# Tuning an antibody against a halobacterial HTH protein

The starting design was an antibody Fv directed at an HTH iclR-type domain-containing protein from Halobacteria. Its heavy chain cradled a target loop and the adjoining helix, while its light chain added mostly polar contacts.

Target: MATGMTIDETESMVELLDWFAEQPCSCATVGHIADATGWSRETVRGNLKQLMAGGYAERRYKPTGEYRLIEDPRDD

Starting design: VH: EVKLVESGGGLVQPGGSLKLSCATSGFTINEFGMYWVRQNSEKRLEWVAFISSKRGLTFYADIVKGRFTISRDNAKNTLYLQMSRLKSEDTAMYYCTRWLKRIKSRRDPWEYFDDWGQGTLVTVSA VL: DIQMTQTTSSLSASLGDRVTISCRASQDVSNEVNWYQQKPDGTVKLLIFYASKLHSGVPSRFSGSGSGTDYSLTISNLEQEDIATYFCQQSYSSPITFGGGTKLEIL

Predicted complex (target, then binder):
């Protein structure tokens, strides 16, 4: 799949990546991110989908509903 | 050399207040996430509060939410925990600890408590 | 919340022994398990992170292994300074949680 794809560094994407960097662990739900950033759940889901397509994030299974940031694509 | 030293613990009555301090050296406090973690008399460890590195965002365990406030003074390289409306279940050894997080690599993400203080004892007793 | 269970609360061994301490997560934690050593005086140090990676300055006689829900810390050639309580901790999901600890004693 398209791992390493360039992401769109929109304002909402930058805020989402910064939000992960500021968490007690690098995991968050769509709801937590939306509440914290003020972006809609739909926007947050779209950004997470883009990150997942690039291999930069993954959806954690069932009991948590959480997403885990694997790598911040902006820099290495 | 990284060093963390907690102080301010002591005996306090239920409903009382106490402010803990964690003096740090060997690193710049606002470049790392910082936690308070406590250990009760049954030796169970649990997180209490977290302050993020960059923006200083604060997070709390549900059981202390509304009663405890984590803060830091970047100029003094010092972390604080203001505790209010203390209960007997708050009796514990309180550790300040540095949370290291690395998500800039395609390697496995790793997050852990890489440096801990010696702890300061808080006893809440009538 | 993810429970981390260390079913052995106390373990006795002799100097020079090889000991293994177990930790089980209530769900798959994808190797996001750390191990800490707490000395009798209360001081705490990181030993192992991400299930098997050795933290800087930690003797190589410490090692970690496991996957999924089952993780282990192994101490080879047990030394007197290894008398401590050992805790596992997961960072897979919020809130981060610790095991109940395993106290290692010398016979």
């Amino acid at each position: 799949m398209a791992t390493g794809m360039t992401i769109d560094e929109t304002e909402s994407m930058v805020e989402l990546l910064d939000w992960f960097a500021e968490q007690p662990c690098s995991c968050a739900t769509v709801g937590h991110i939306a509440d914290a950033t003020g972006w809609s759940r739909e926007t947050v889901r779209g950004n997470l989908k883009q990150l997942m397509a690039g291999g930069y994030a993954e959806r954690r299974y069932k009991p948590t509903g959480e997403y885990r940031l694997i790598e911040d694509p902006r820099d290495d | 050399e990284v060093k963390l030293v907690e102080s301010g613990g002591g005996l306090v009555q239920p409903g009382g207040s106490l402010k803990l301090s964690c003096a740090t050296s060997g690193f710049t406090i606002n470049e790392f996430g910082m936690y308070w973690v406590r250990q009760n008399s049954e030796k169970r460890l649990e997180w209490v509060a977290f302050i993020s590195s960059k923006r200083g965002l604060t997070f709390y365990a549900d059981i202390v939410k509304g009663r405890f406030t984590i803060s830091r003074d970047n100029a003094k390289n010092t972390l604080y925990l203001q505790m209010s409306r203390l209960k007997s279940e708050d009796t514990a050894m309180y550790y300040c600890t540095r949370w290291l997080k690395r998500i800039k690599s395609r390697r496995d993400p790793w997050e852990y408590f890489d440096d801990w203080g010696q702890g300061t004892l808080v006893t809440v007793s009538a | 919340d993810i429970q981390m269970t260390q079913t052995t609360s106390s373990l006795s061994a002799s100097l020079g022994d090889r000991v293994t301490i177990s930790c089980r997560a209530s769900q798959d934690v994808s190797n996001e398990v750390n191990w800490y050593q707490q000395k009798p005086d209360g001081t705490v140090k990181l030993l192992i992170f991400y299930a098997s990676k050795l933290h800087s300055g930690v003797p190589s006689r410490f090692s970690g292994s496991g996957s999924g829900t089952d993780y282990s810390l192994t101490i080879s050639n047990l030394e007197q300074e290894d008398i401590a309580t050992y805790f596992c901790q997961q960072s897979y999901s919020s809130p981060i949680t610790f095991g109940g600890g395993t106290k290692l004693e010398i016979l």

With each chain numbered sequentially, heavy-chain CDR-H2 covered target Trp19 and Glu22 through Pro24, and CDR-H3 reached from that loop to Arg68 and Asp72. The light chain met target Arg60, Glu66 and Arg68. Every structure and binding effect here was computed, not measured. Each candidate was compared with the incumbent, the best design so far.

## Light-chain S93I

Light-chain S93I was disfavored by the calculation. The CDR-L3 serine had hydrogen-bonded to target Glu66, which an isoleucine side chain cannot do. That may have mattered, but the candidate could not be placed reliably.

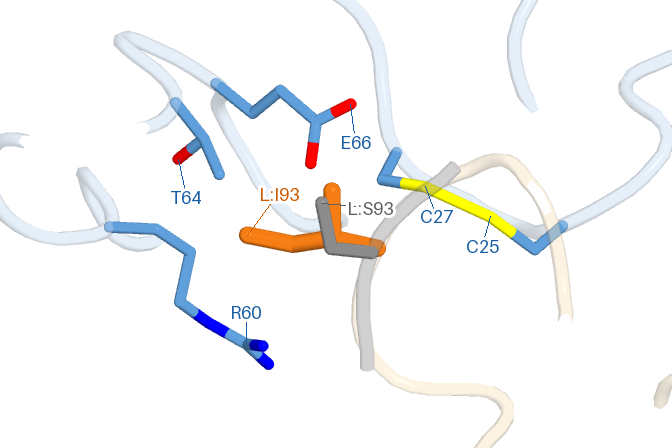
Light-chain S93I overlaid on the earlier pose near target Cys27 and Glu66, with the old side chain gray, the new one orange and target residues blue. Dashes in these pictures mark polar contacts in a single prediction; only those that persist from model to model count as bonds in the text.

## Heavy-chain F50S/S53I/P109D

The calculation disfavored heavy-chain F50S/S53I/P109D. Phe50 had rested against target Gln23 and Pro24, Ser53 had grazed Glu22, and Pro109 had leaned on Arg68. No dependable pose emerged, so lost packing is only a possible explanation.

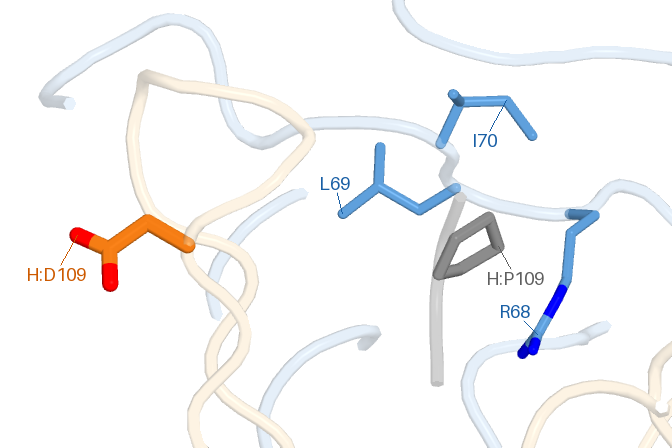
Heavy-chain P109D overlaid on the earlier pose beside target Arg68, Leu69 and Ile70.

## Heavy-chain R106P/E111A, light-chain S94L

Heavy-chain R106P/E111A with light-chain S94L was favored and became the incumbent. The pose shifted, and CDR-H3 gave up salt bridges to target Glu71 and Arg68. Pro106 instead lay against target Ile70 and hydrogen-bonded through its backbone to Arg68, while Ala111 only brushed Pro24.

Light-chain Leu94 nestled against target Trp19, Pro24, Cys25 and His32, where serine had made little contact. Nonpolar packing plausibly outweighed the lost charge pairs, though no mutation was tested alone.

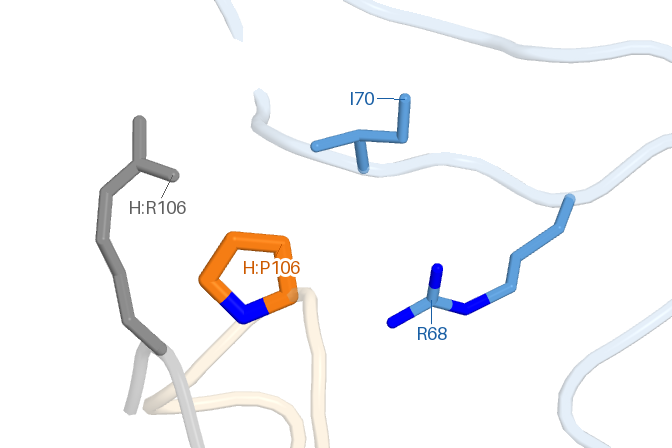
Heavy-chain R106P near target Arg68 and Ile70, with the old binder overlaid on the new pose.

## Heavy-chain R55W, light-chain S30D/S91A

Combining heavy-chain R55W with light-chain S30D/S91A was disfavored. Trp55 preserved the contacts with target Asp18 and Glu22, and Asp30 gained salt bridges to target Arg60 and Arg68, but position 91 lost its backbone hydrogen bond to target Ser26. These mixed changes do not readily explain the result.

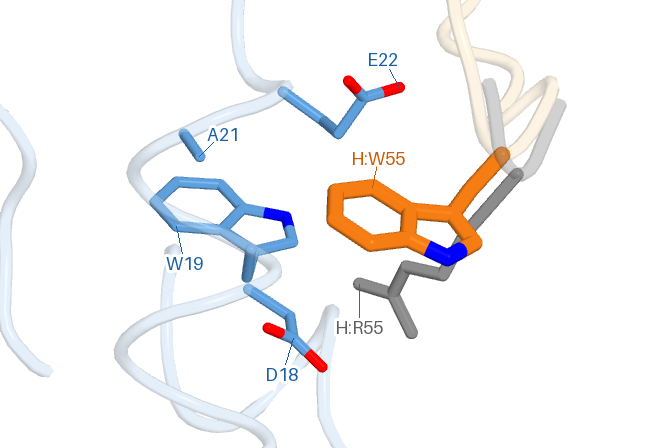
Heavy-chain R55W beside target Asp18, Trp19 and Glu22.

## Heavy-chain F50I/L57V

Heavy-chain F50I/L57V was strongly disfavored. In CDR-H2, Phe50 had covered target Pro24 and Leu57 had met target Trp19. Smaller, beta-branched replacements may have fitted those rings poorly, although their placement was uncertain.

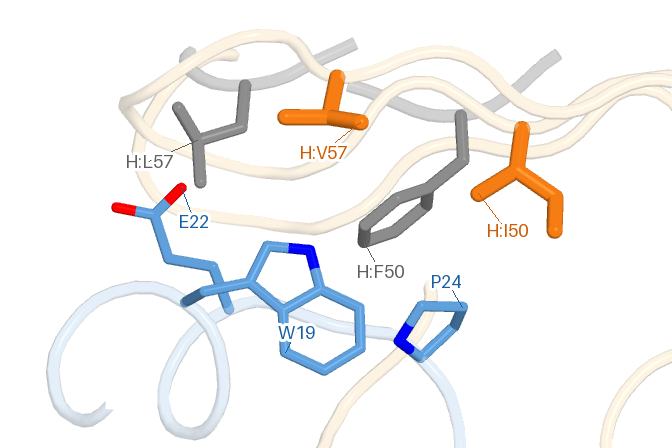
Heavy-chain F50I/L57V near target Trp19, Glu22 and Pro24.

## Heavy-chain K101T/P109E

The calculation heavily disfavored heavy-chain K101T/P109E. Lys101 had hydrogen-bonded to the target backbone at Phe20, Gln23 and Cys25, while Pro109 sat against target Ser26. Threonine lacks lysine's reach and glutamate lacks proline's rigidity, but without a trustworthy pose neither could be singled out.

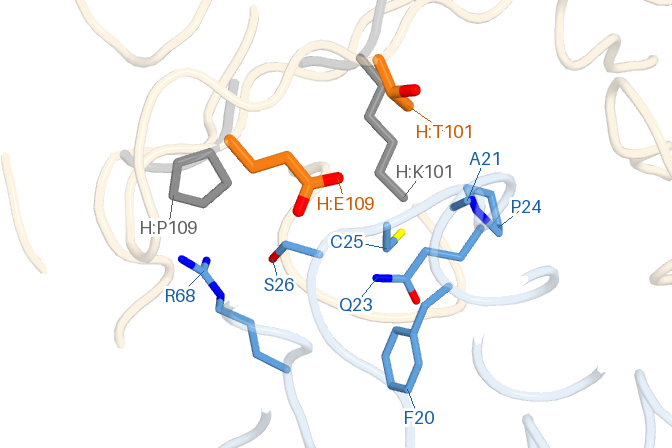
Heavy-chain K101T/P109E with target Phe20, Gln23, Cys25 and Ser26.

## Heavy-chain K101F, light-chain Q27R/I96F

Heavy-chain K101F plus light-chain Q27R/I96F was disfavored by a wide margin. Phenylalanine cannot supply lysine's hydrogen bonds to the target backbone, a plausible cost. However, light-chain Gln27 had also bonded to target Glu66, Ile96 had skimmed target Cys25, and the new arrangement was unresolved.

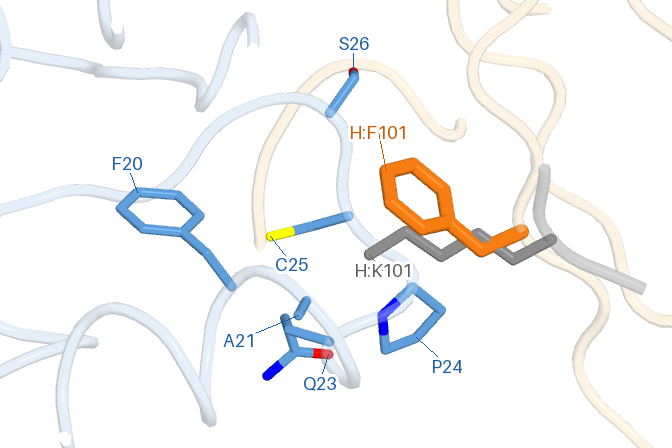
Heavy-chain K101F near target Phe20, Gln23, Pro24 and Cys25.

## Light-chain S93I in a different background

Light-chain S93I was favored by the calculation and carried forward. Isoleucine traded serine's hydrogen bond for packing against target Cys27, Ala28, His32 and Glu66. Light-chain Tyr92 picked up a hydrogen bond to Glu66, while light-chain Ser91 lost its backbone bond to target Ser26.

The same mutation had been disfavored in the starting design. The intervening pose shift probably brought this patch within reach of a larger nonpolar side chain.

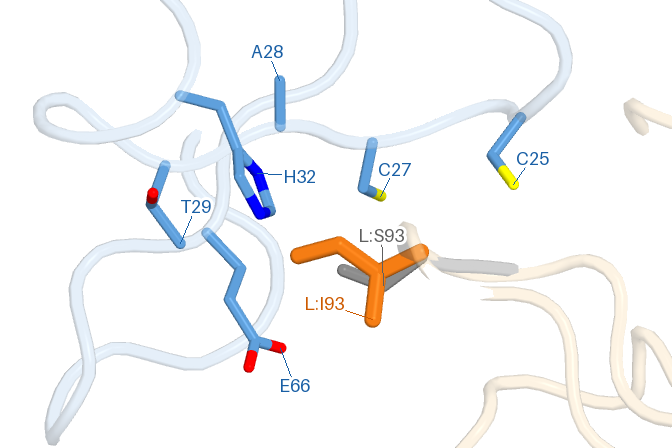
Light-chain S93I among target Cys27, Ala28, His32 and Glu66.

## Heavy-chain S52A/P109K, light-chain E32D

Heavy-chain S52A/P109K with light-chain E32D was disfavored. Ala52 lost the hydrogen bond to target Glu22, Lys109 swapped packing against target Ser26 for a bond to Leu69's backbone, and Asp32 kept its bond to Ser26. Heavy-chain Lys101 also lost contacts with target Phe20 and Pro24, suggesting a poorer fit around the loop.

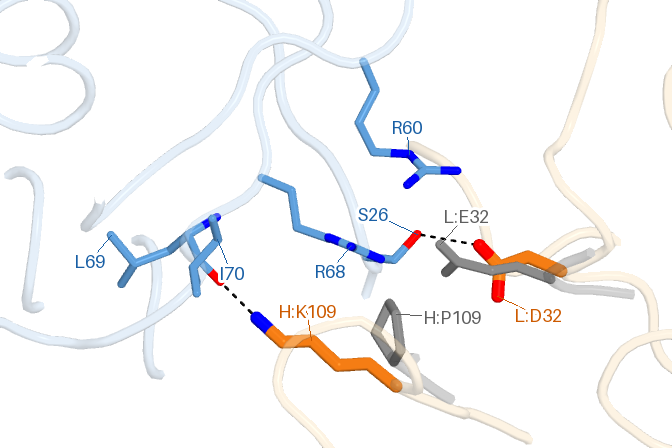
Heavy-chain P109K and light-chain E32D near target Ser26, Arg68 and Leu69.

## Heavy-chain S53D

The calculation was indifferent to heavy-chain S53D, so the incumbent stayed. Aspartate put a negative charge near target Glu22, while heavy-chain Arg55 gained a salt bridge to that glutamate. Repulsion and attraction may have roughly cancelled.

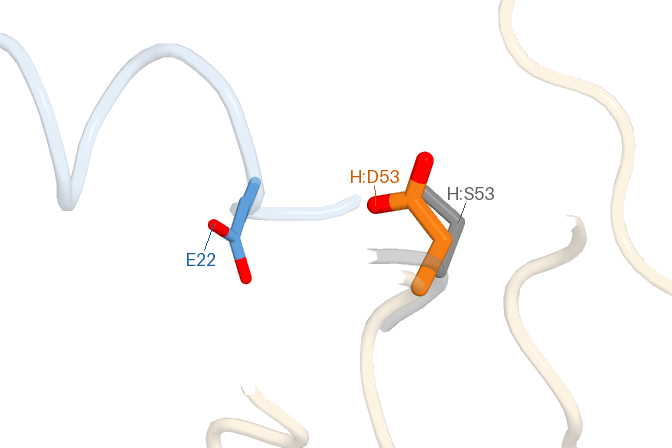
Heavy-chain S53D beside target Glu22.

## Heavy-chain F50V/R55P

Heavy-chain F50V/R55P came out disfavored. Phe50 had covered target Pro24, and Arg55 had formed a salt bridge with target Asp18 and a backbone hydrogen bond to Glu22. Neither replacement kept consistent contact, probably because valine is short and proline lacks both the charge and a backbone NH.

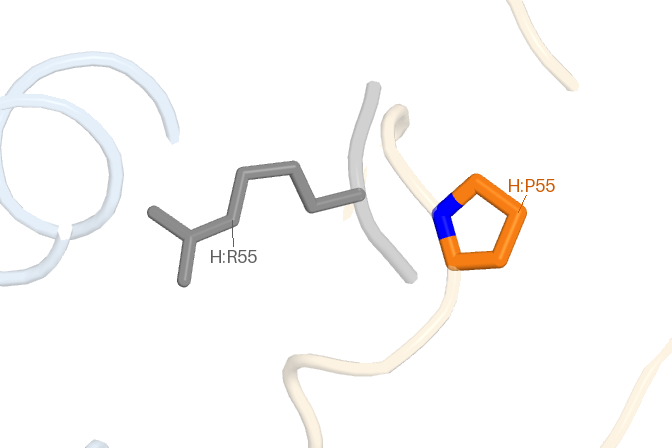
Heavy-chain R55P with the old binder overlaid on the new pose and no target residue near enough to draw.

## Heavy-chain R55G, light-chain I93S

Pairing heavy-chain R55G with light-chain I93S was strongly disfavored. Glycine let go of target Asp18 and Glu22, and serine only grazed the Cys27 and Glu66 surface that isoleucine had covered. New hydrogen bonds from heavy-chain Ser53 to Glu22 apparently could not compensate.

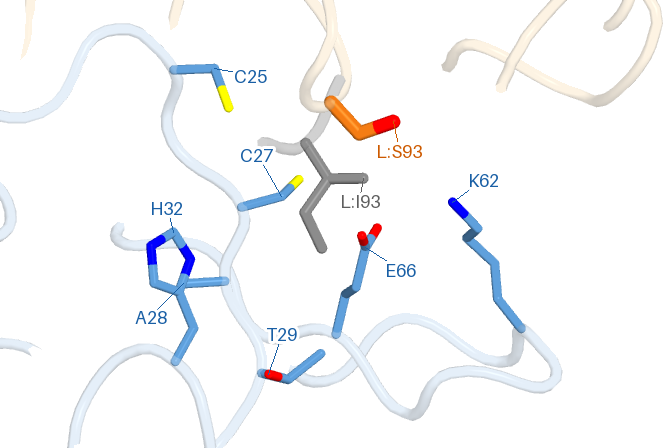
Light-chain I93S near target Cys27, Ala28, His32 and Glu66.

## Heavy-chain K54F/L57I, light-chain L94Q

Heavy-chain K54F/L57I with light-chain L94Q was neither favored nor disfavored, and was not kept. Position 54 remained peripheral, and Ile57 retained target Trp19 while adding Glu22. Gln94 still lay against target Pro24 and Cys25 and added a hydrogen bond to Gln23, suggesting that reach mattered more there than strict hydrophobicity.

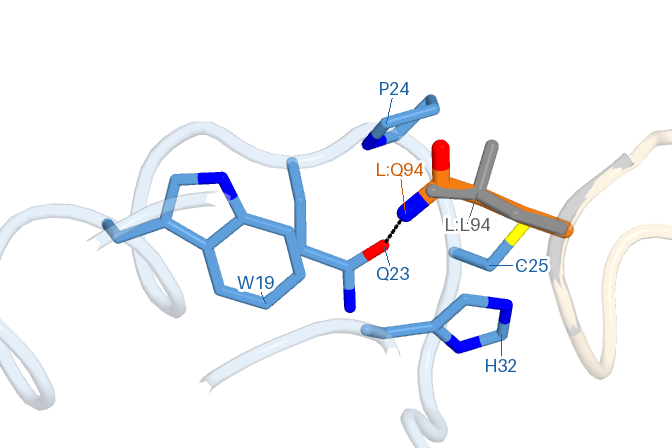
Light-chain L94Q beside target Gln23, Pro24 and Cys25.

## Heavy-chain F50L/R55Y, light-chain I93T

The calculation sharply disfavored heavy-chain F50L/R55Y with light-chain I93T. Leu50 still met target Pro24, but Tyr55 kept only packing, losing the salt bridge to target Asp18 and the backbone bond to Glu22. Thr93 bonded to target Cys27's backbone but gave up Ala28 and His32. Losses at either site could have contributed.

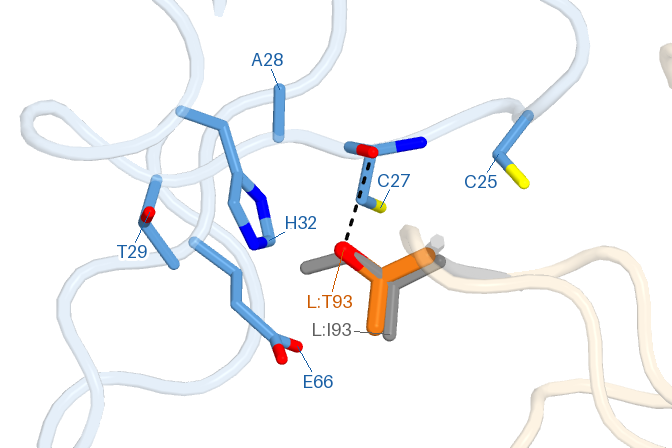
Light-chain I93T with target Cys27, Ala28, His32 and Glu66.

## Heavy-chain S52R/P109E, light-chain I93Y

Heavy-chain S52R/P109E plus light-chain I93Y was heavily disfavored. Ser52 had bonded to target Glu22, Pro109 had rested on target Ser26, and Ile93 had filled the patch around target Ala28. The larger replacements may have crowded the interface, but no reliable pose was available to check.

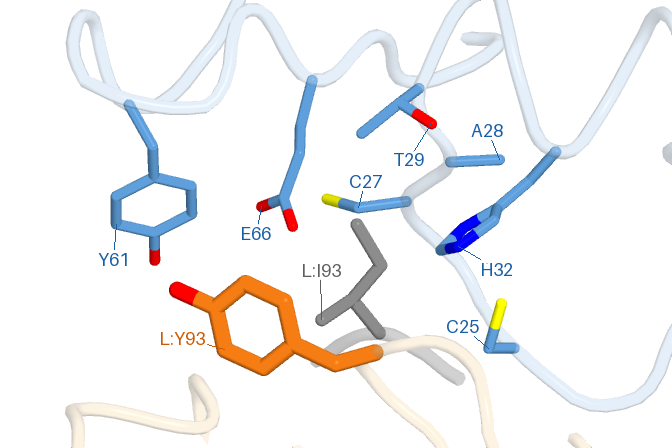
Light-chain I93Y near target Cys27, His32, Tyr61 and Glu66.

## Heavy-chain S53D/K104N

Heavy-chain S53D/K104N was favored and replaced the incumbent. Lys104 had made no lasting contact, whereas asparagine hydrogen-bonded to target Phe20's backbone and lay against Leu69. Heavy-chain Ser105 gained a backbone bond with target Ile70, although heavy-chain Lys101 lost some contacts. Asp53 again sat near target Glu22's like charge. Since S53D alone had been neutral, K104N likely drove the gain, by itself or through the pairing.

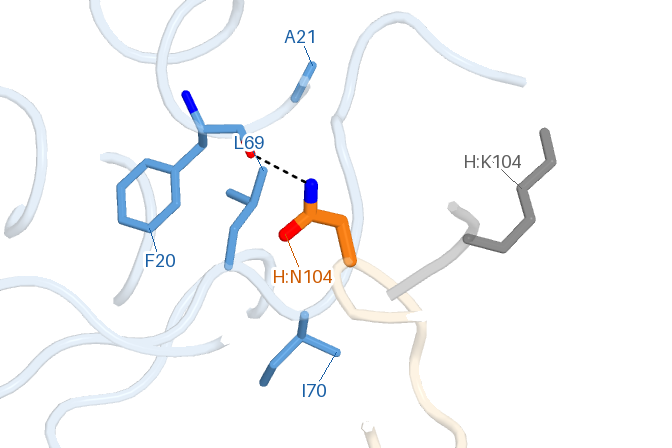
Heavy-chain K104N near target Phe20 and Leu69, with the old binder overlaid on the new pose.

## The resulting design

The best design carried heavy-chain S53D/K104N/R106P/E111A and light-chain S93I/S94L. The calculation strongly favored it over the start, and its interface was confidently predicted.

Final design: VH: EVKLVESGGGLVQPGGSLKLSCATSGFTINEFGMYWVRQNSEKRLEWVAFISDKRGLTFYADIVKGRFTISRDNAKNTLYLQMSRLKSEDTAMYYCTRWLKRINSPRDPWAYFDDWGQGTLVTVSA VL: DIQMTQTTSSLSASLGDRVTISCRASQDVSNEVNWYQQKPDGTVKLLIFYASKLHSGVPSRFSGSGSGTDYSLTISNLEQEDIATYFCQQSYILPITFGGGTKLEIL

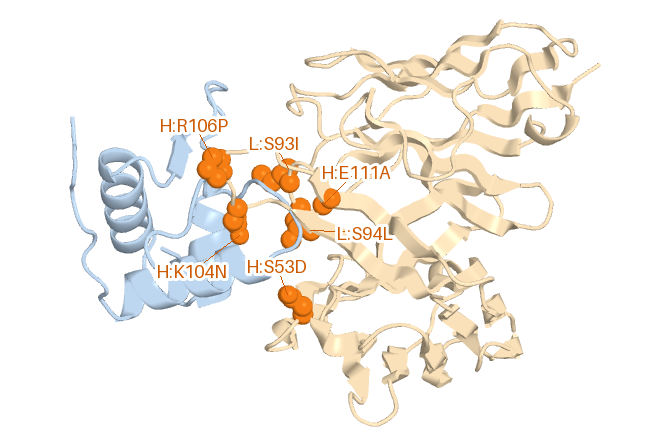
The final complex, with the target pale blue, the binder pale orange and side chains that differ from the start as orange spheres.

## What this target wants from a binder

The predictions favored a binder that enclosed the target's Gln23 to Cys27 loop. Heavy-chain aromatics Tyr35, Phe50, Phe59 and Trp99 surrounded target Pro24, while a small hydroxyl at heavy-chain 52 and arginine at 55 engaged target Glu22.

In CDR-H3, the preferred design offered hydrogen bonds to the target backbone from long Lys101 and compact Asn104, with prolines at 106 and 109 for packing. On the light chain, isoleucine suited position 93 once the pose had shifted, and position 94 appeared to accept leucine or glutamine.

The predictions argued against shrinking heavy-chain Phe50 or replacing heavy-chain Ser52, Arg55, Lys101 or Pro109, though those mutations always came with others. Extra salt bridges were no guarantee of improvement, and the favored candidates shared gains in close packing.